# Shaping a minibinder against adenosylmethionine decarboxylase

The starting design is a helical minibinder of 73 residues that rests its first two helices against adenosylmethionine decarboxylase from Pseudoalteromonas. All structures and outcomes here are computed, and none comes from a binding experiment.

Target sequence: MNITSSEQQLINPLGQHIIVDIFDASNLTGEQHIEDMMVECANAANATILKTHIHPFETNGGVSGMIILAESHISIHTWPEFNFAAMDIFMCGNAQPQLCLPVIEKHFQPGKMLVNTLTRGGSVNEFGEFHPLLHNQLQATLKTA

Starting binder: SKAEVKQAFGQFLNKNVQYLQEGHQPENISLLREFLEDLDDAKSEDEEAAVYAKYRAKMAPLFARAKEELARQ

The predicted pose of the binder on its target:
């Protein structure tokens, strides 16, 4: 129940999912380097790391990896042969997933990043009441209802 | 307190994450980068609190414009 604009500003999303496509990037190989970057992302976002796993691929030197967080996860897959990486940054609670973006920029020096955001589940107001989001979100130009 | 200021800034960012989409992204990412750099350079709790206030003031107008633009669609 949000009856004023100030109360609307207090509505917090249950979870935030930032989906990042990273183009014209460098430094996309090496499992230790990628793990270090992902750890820096988690720390910048104020998230609590529970487990990391980075899998290297012999064919292209790329990686697929995941950090399990108390606040959900960060994942990555790199294609060094295309100078491209894709990342998922999913966080709830008191973490700030958008603070991963400048860390990614610093480490991969991309020519372009495309960022899409999703609210997961809905929002929770200051009284702890869950307000589900019951419509699709992934169109760049949403069709108006 | 300093912990409350940090928490309030995090909540401010989280309530506005949707405004990171392509039309507003480059300016927001640049400000987030500057924020992390200034935060890393802060040498005291007072300097840290000033960084939070500075970046809330810089980012709030950008989020407000993005919110108004979306409301017109």
């Amino acid at each position: 129940m949000n009856i004023t604009s100030s109360e609307q500003q207090l509505i917090n999303p249950l979870g935030q999912h930032i989906i990042v496509d990273i183009f014209d990037a460098s430094n996309l190989t090496g499992e230790q380097h990628i793990e270090d970057m992902m750890v820096e992302c988690a720390n910048a976002a104020n998230a609590t790391i529970l487990k990391t796993h980075i899998h290297p691929f012999e064919t292209n030197g790329g990686v697929s990896g995941m950090i399990i967080l108390a606040e959900s996860h960060i994942s990555i897959h790199t294609w060094p042969e295309f100078n491209f990486a894709a990342m998922d940054i999913f966080m709830c609670g008191n973490a700030q997933p958008q603070l991963c973006l400048p860390v990614i920029e610093k480490h991969f020096q991309p020519g372009k990043m495309l960022v899409n955001t999703l609210t997961r589940g809905g929002s929770v107001n200051e009284f702890g009441e869950f307000h589900p989001l019951l419509h699709n979100q992934l169109q760049a130009t949403l069709k108006t209802a | 307190s300093k912990a409350e200021v940090k928490q309030a800034f995090g909540q401010f960012l989280n309530k506005n994450v949707q405004y990171l989409q392509e039309g507003h992204q480059p300016e927001n990412i640049s400000l987030l980068r500057e924020f992390l750099e200034d935060l890393d350079d802060a040498k005291s709790e007072d300097e840290e609190a000033a960084v939070y206030a500075k970046y809330r003031a810089k980012m709030a107008p950008l989020f407000a414009r993005a919110k108004e633009e979306l409301a017109r669609q």

Binder residues Leu13, Leu32, Phe35 and Leu36 gather around Leu99 on a target helix. Binder Gln21 and Gln25 hydrogen-bond to the target strand running from Met113 to Thr117, while binder Arg33 forms a salt bridge with target Glu105. Each step makes one or two swaps in the parent, the best design so far.

1. K15Q replaces a helix 1 lysine that lies against target Leu10. Predicted affinity holds at about the parent's level, and the swap is not kept. Glutamine instead touches target Ile11 and hydrogen-bonds to its backbone, apparently an even trade.

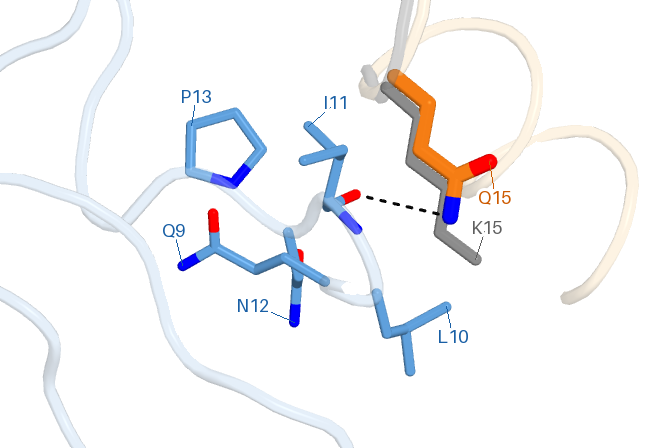
K15Q beside target Leu10 and Ile11, with the old side chain gray, the new one orange and target residues blue. Here and below, any dashes link polar atoms that lie close in one sampled model; the discussion ignores those that don't recur across predictions.

2. Q21Y and L36F replace a loop glutamine bonded to target Thr117 and a helix 2 leucine touching target Ala44, Leu99 and Pro102. The binder bearing both is predicted to stick far worse than the parent. It has no reliable placement on the target. A lost hydrogen bond or crowding by the rings could be responsible, but the swaps cannot be judged separately.

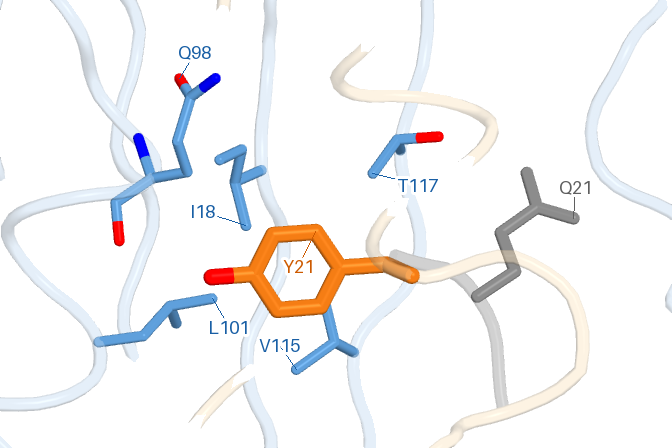
Q21Y overlaid on the parent's pose, near target Gln98, Val115 and Thr117.

3. K15Y puts an aromatic ring in place of the lysine resting on target Leu10. Applied to the parent, it strongly disfavors predicted binding. The binder's position becomes uncertain. Since glutamine is tolerated here, the trouble is probably the rigid bulk of tyrosine more than the loss of charge.

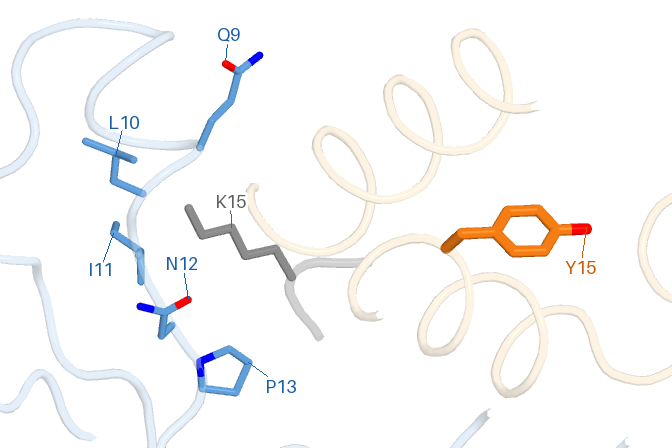
K15Y overlaid on the parent's pose, near target Leu10, Ile11 and Pro13.

4. Q25Y changes the helix 2 glutamine that touches target Val115 and hydrogen-bonds to the backbone of target Met113 and Val115. Predicted affinity falls far below the parent's. No dependable arrangement emerges, plausibly because tyrosine cannot reproduce the amide's bonds to the strand.

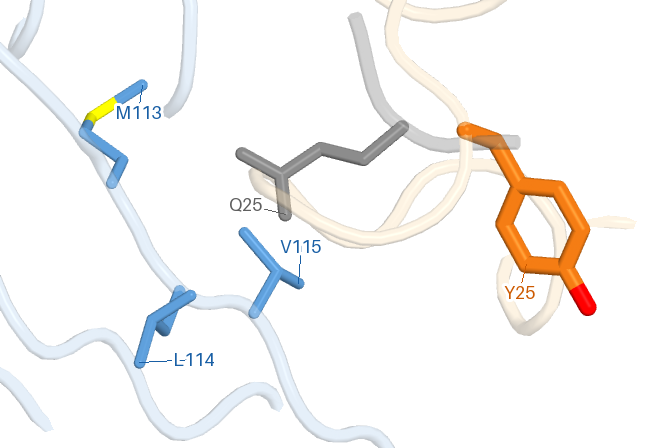
Q25Y overlaid on the parent's pose, beside target Met113, Leu114 and Val115.

5. Q25I gives a branched hydrocarbon to the same position, where glutamine bonds to target Met113 and Val115. This binder is expected to hold the target less well than the parent does. Its placement is again uncertain. Isoleucine's side chain cannot hydrogen-bond, which supports the idea that this parent relies on those bonds.

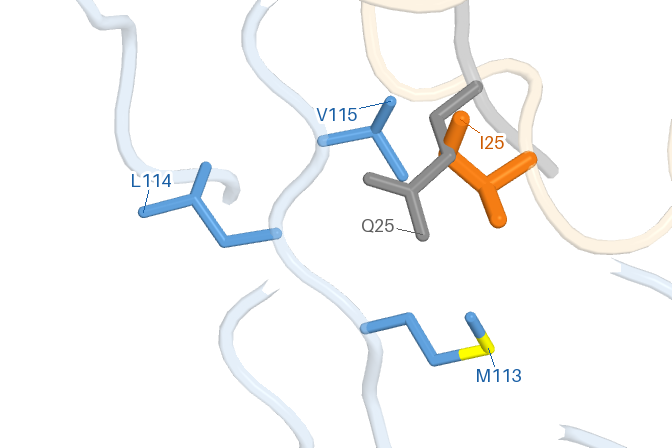
Q25I beside target Met113, Leu114 and Val115.

6. Y55G removes a helix 3 side chain that has no stable contact with the target. The swap favors binding in the prediction, and the variant becomes the parent. Gly55 makes no stable contact either, but the binder shifts. Its Lys6 now touches target Leu99 and bonds to the backbone of target Asn43 and Ala44. Meanwhile, binder Leu13 loses its contact with target Gln96, and backbone hydrogen bonds to target Gln98 and Gln16 disappear. The benefit seems indirect, and the contacts do not reveal why the binder moves.

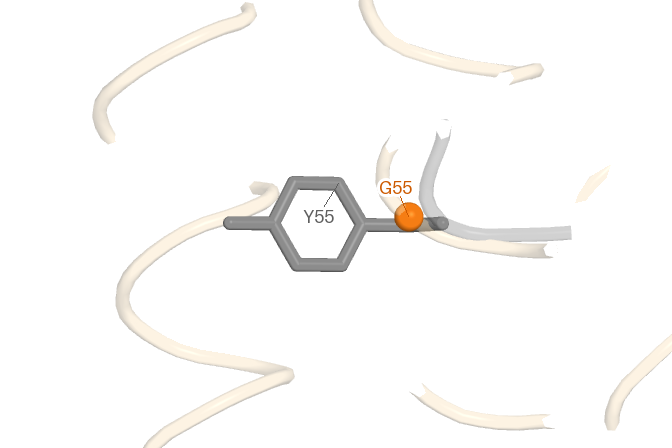
Y55G, with no target residue near enough to be drawn.

7. Q11R lengthens a helix 1 residue that only grazes target Gln96. Computed affinity is essentially unchanged, so the parent stays. Arginine grazes the same residue, apparently adding little. Elsewhere, binder Lys15 gains contact with target Ile11, while binder Gln7 loses a hydrogen bond to target Asn94.

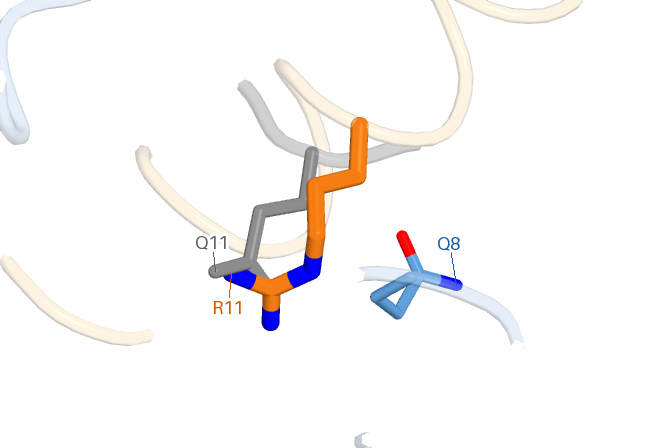
Q11R near target Gln8.

8. Q7E puts an acid in place of the helix 1 glutamine that touches and hydrogen-bonds to target Asn94. The resulting binder is predicted to stick worse than the parent. Glu7 finds no lasting contact and the binder shifts, restoring earlier contacts of its Leu13 but losing those of its Lys6. Unlike glutamine, a charged glutamate side chain cannot donate a hydrogen bond, which may explain the loss.

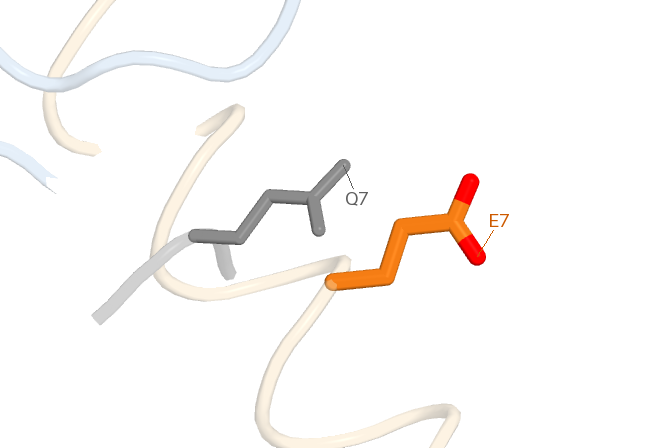
Q7E with the parent overlaid on the new pose and no target residue near enough to be drawn.

9. Q18L replaces a helix 1 glutamine that brushes target Gln9. It is neutral for modelled binding and is not carried forward. Leucine makes no persistent contact, so its hydrophobic surface probably goes unused.

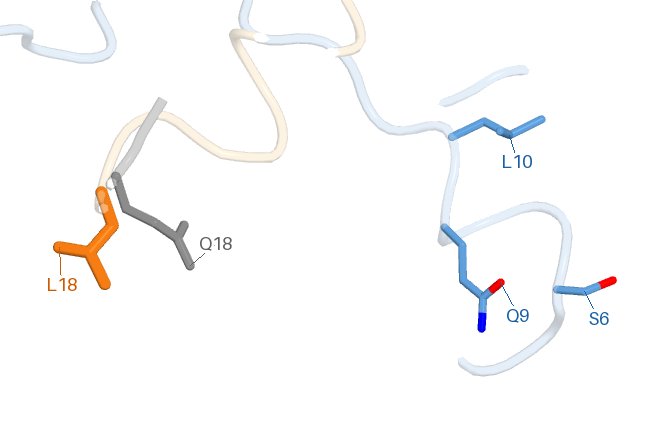
Q18L near target Ser6, Gln9 and Leu10.

10. Q7E and L32M alter the glutamine bonded to target Asn94 and a helix 2 leucine lying on target Pro102. Predicted affinity drops steeply from the parent's. The binder cannot be placed with confidence. Q7E is unfavorable alone, and methionine seems to deepen the loss in this setting, for reasons the contacts cannot show.

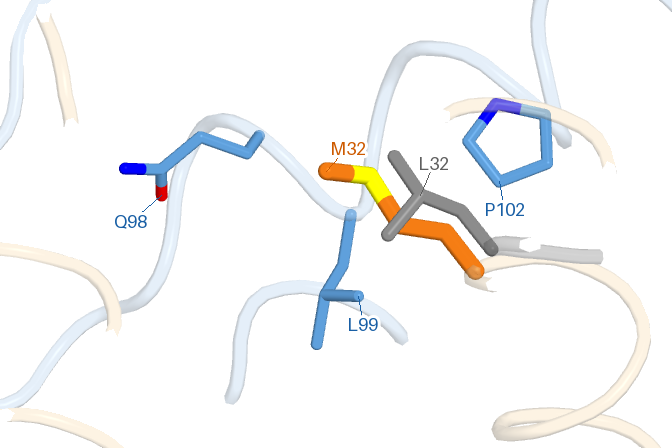
L32M near target Gln98, Leu99 and Pro102.

11. L20K puts a charge on a loop position whose leucine lightly touches target Gln98. The binder carrying it is modelled as sticking far worse than the parent. No clear docking arrangement remains. So faint a contact hardly explains this, though leucine may help hold the loop in shape.

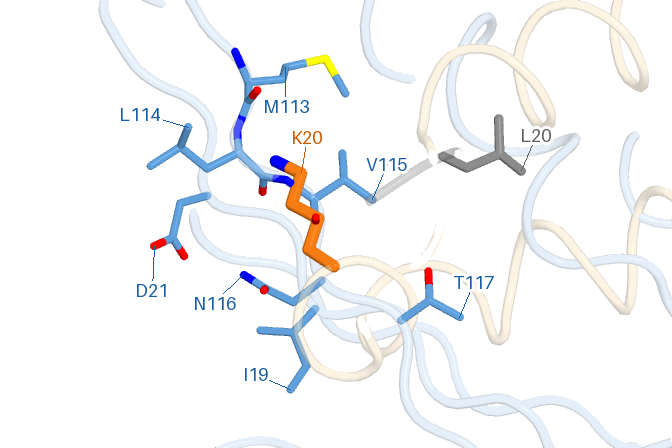
L20K overlaid on the parent's pose, near target Ile19, Asp21 and Val115.

12. Q11R and L13V change two helix 1 residues, the glutamine grazing target Gln96 and the leucine resting on target Gln98. Together they strongly favor predicted binding, and this variant becomes the parent. The binder shifts, and Arg11 hydrogen-bonds to target Asn94 and makes a backbone hydrogen bond with target Gln96, while Val13 stays on target Gln98. Binder Ala3 and Lys6 reach target Asn46, and binder Val17 meets target Gln98, although binder Gln21 leaves target Thr117. Because Q11R alone is neutral in step 7, valine appears necessary, either by itself or with arginine. Its smaller size may let the helix settle where arginine can bond.

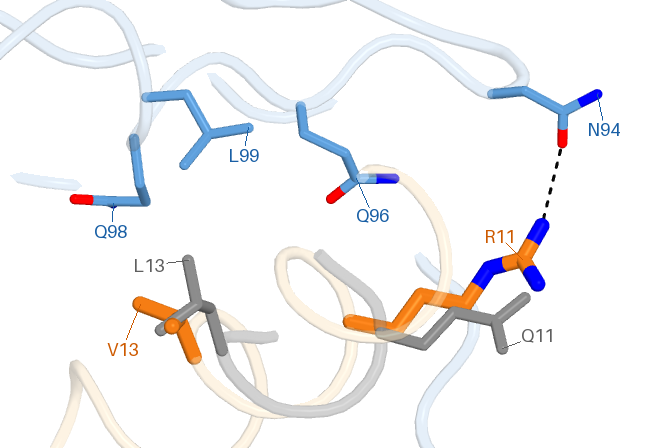
Q11R and L13V beside target Asn94, Gln96, Gln98 and Leu99.

13. K15Q returns in a parent whose Lys15 has no stable target contact. Expected affinity stays about the same, and the parent is retained. Glutamine only brushes target Leu10 and Ile11, probably too lightly to matter.

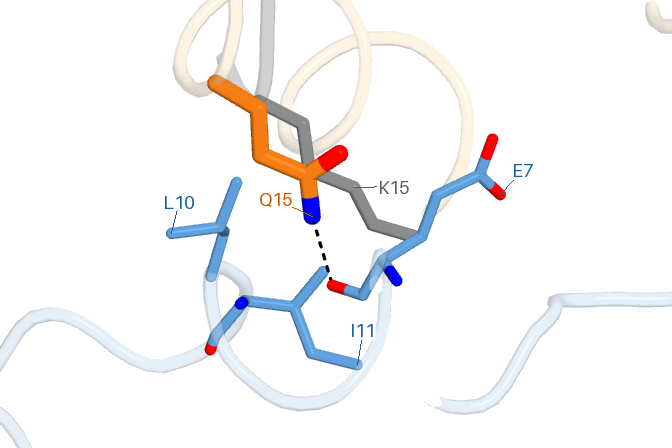
K15Q near target Glu7, Leu10 and Ile11.

14. L32M, now alone, replaces the leucine on target Pro102. This binder is predicted to stick about as well as the parent, which stays. Methionine reaches target Gln98 and Leu101 as well as Pro102, and binder Phe9 and Leu36 gain contacts on the same target helix. The cost of ordering a more flexible side chain may offset the wider packing.

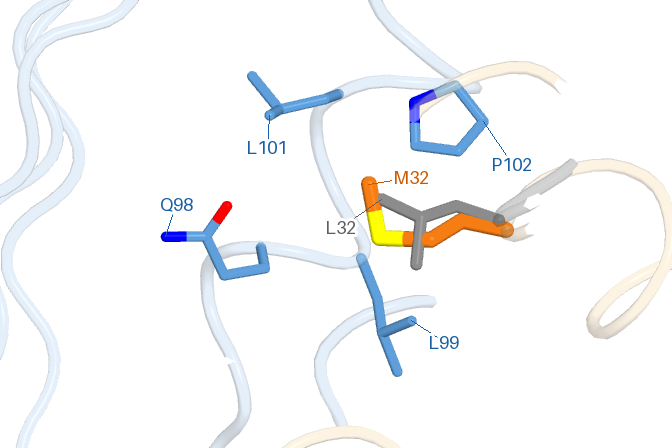
L32M beside target Gln98, Leu101 and Pro102.

15. G10Y and Y19K replace two helix 1 residues, a glycine just touching target Gln96 and a tyrosine with no lasting target contact. Applied to the parent, the pair sharply disfavors computed binding. The binder's position is unresolved. A ring at position 10 could crowd the interface, or losing Tyr19 could disturb the binder's fold, but neither swap is tested alone.

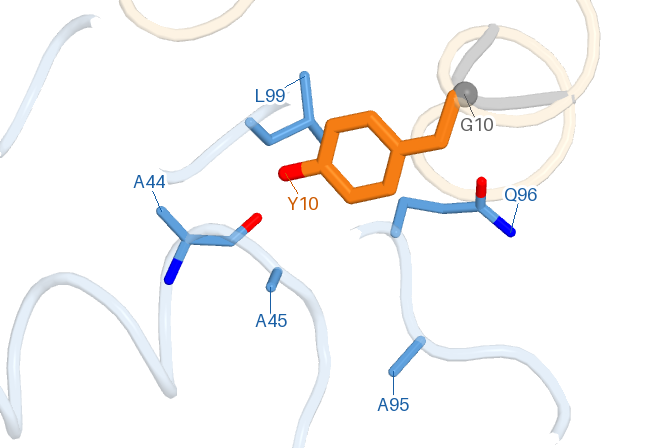
G10Y overlaid on the parent's pose, near target Ala44, Gln96 and Leu99.

16. Q25W replaces a glutamine that now rests on target Val115 without its original backbone bonds. Predicted affinity roughly matches the parent's, and the swap is not kept. Tryptophan spreads over target Leu101, Val115 and Thr117. Other packing contacts come and go, and binder Arg11 and Asn14 lose hydrogen bonds to target Asn94 and Gln16, respectively. The contrast with steps 4 and 5 may arise because Gln25 no longer has strand bonds to lose.

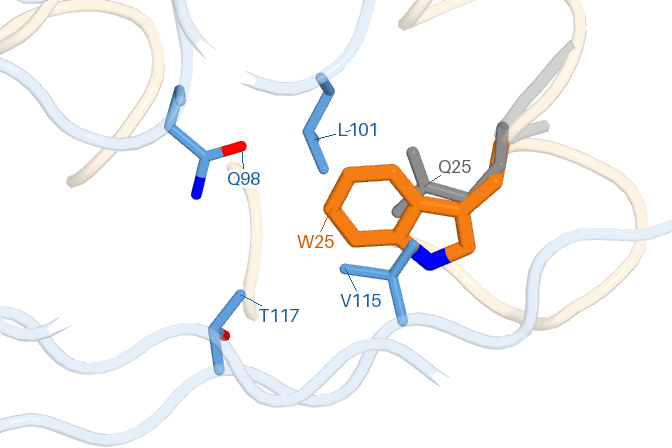
Q25W beside target Leu101, Val115 and Thr117.

17. E22D and R33M both alter helix 2. Glu22 lies against target Lys112 and Leu114, forming a salt bridge with the lysine, and Arg33 touches target Pro102. The binder bearing both swaps is expected to stick less well than the parent. The shorter Asp22 keeps only target Leu114, Met33 touches target Pro102 and Lys106, and binder Arg11 loses its bond to target Asn94. The broken salt bridge is a plausible cause, though either swap could contribute.

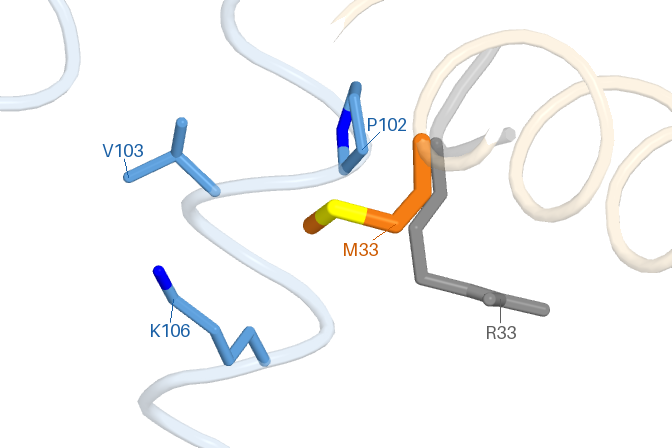
R33M near target Pro102, Val103 and Lys106.

18. L36M exchanges the helix 2 leucine resting on target Leu99. The swap is neutral for predicted binding, and the parent stands. Methionine keeps that contact and adds target Ala44, while binder Lys6 gains a hydrogen bond to target Asn46. The two similarly sized hydrophobic side chains appear interchangeable here.

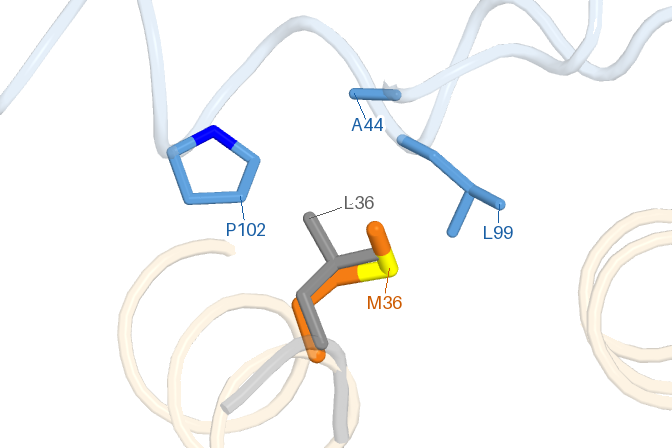
L36M beside target Ala44, Leu99 and Pro102.

The best design is the one from step 12. It carries Q11R, L13V and Y55G, has a confidently modelled interface, and is predicted to bind far better than the starting design.

Final binder: SKAEVKQAFGRFVNKNVQYLQEGHQPENISLLREFLEDLDDAKSEDEEAAVYAKGRAKMAPLFARAKEELARQ

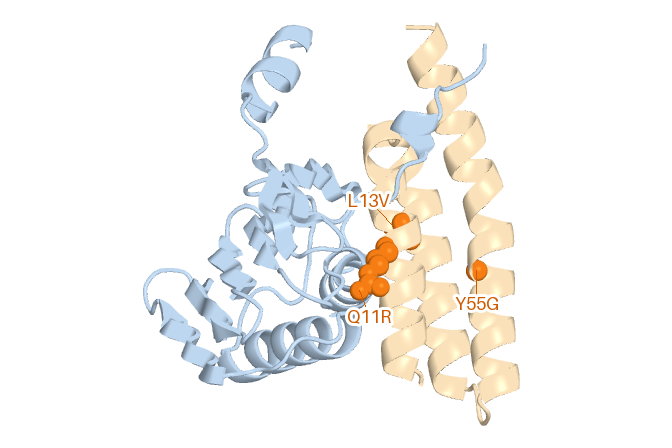
The final complex, with the target pale blue, the binder pale orange and the side chains that differ from the start shown as orange spheres.

The predictions favor a binder that covers the target helix from Gln98 to Pro102 with hydrophobic side chains: small valines at binder positions 13 and 17, together with Ile29, Leu32, Phe35 and Leu36. In the final design, methionine at 32 or 36 or tryptophan at 25 is tolerated, but the extra packing brings no predicted gain. Around this patch, the favored design uses polar side chains. Binder Lys6 bonds to the backbone of target Asn43 and Ala44, binder Gln7 and Arg11 meet target Asn94, binder Asn14 bonds to target Gln16, and binder Glu22 is long enough to pair with target Lys112. Glycine at binder position 55 seems to help indirectly.

The predictions argue against glutamate at binder position 7, tyrosine at 15, lysine at 20, and replacing Gln25 while it bonds to the target strand. They also disfavor Q21Y with L36F, G10Y with Y19K, and E22D with R33M, although these warnings apply only to the pairs.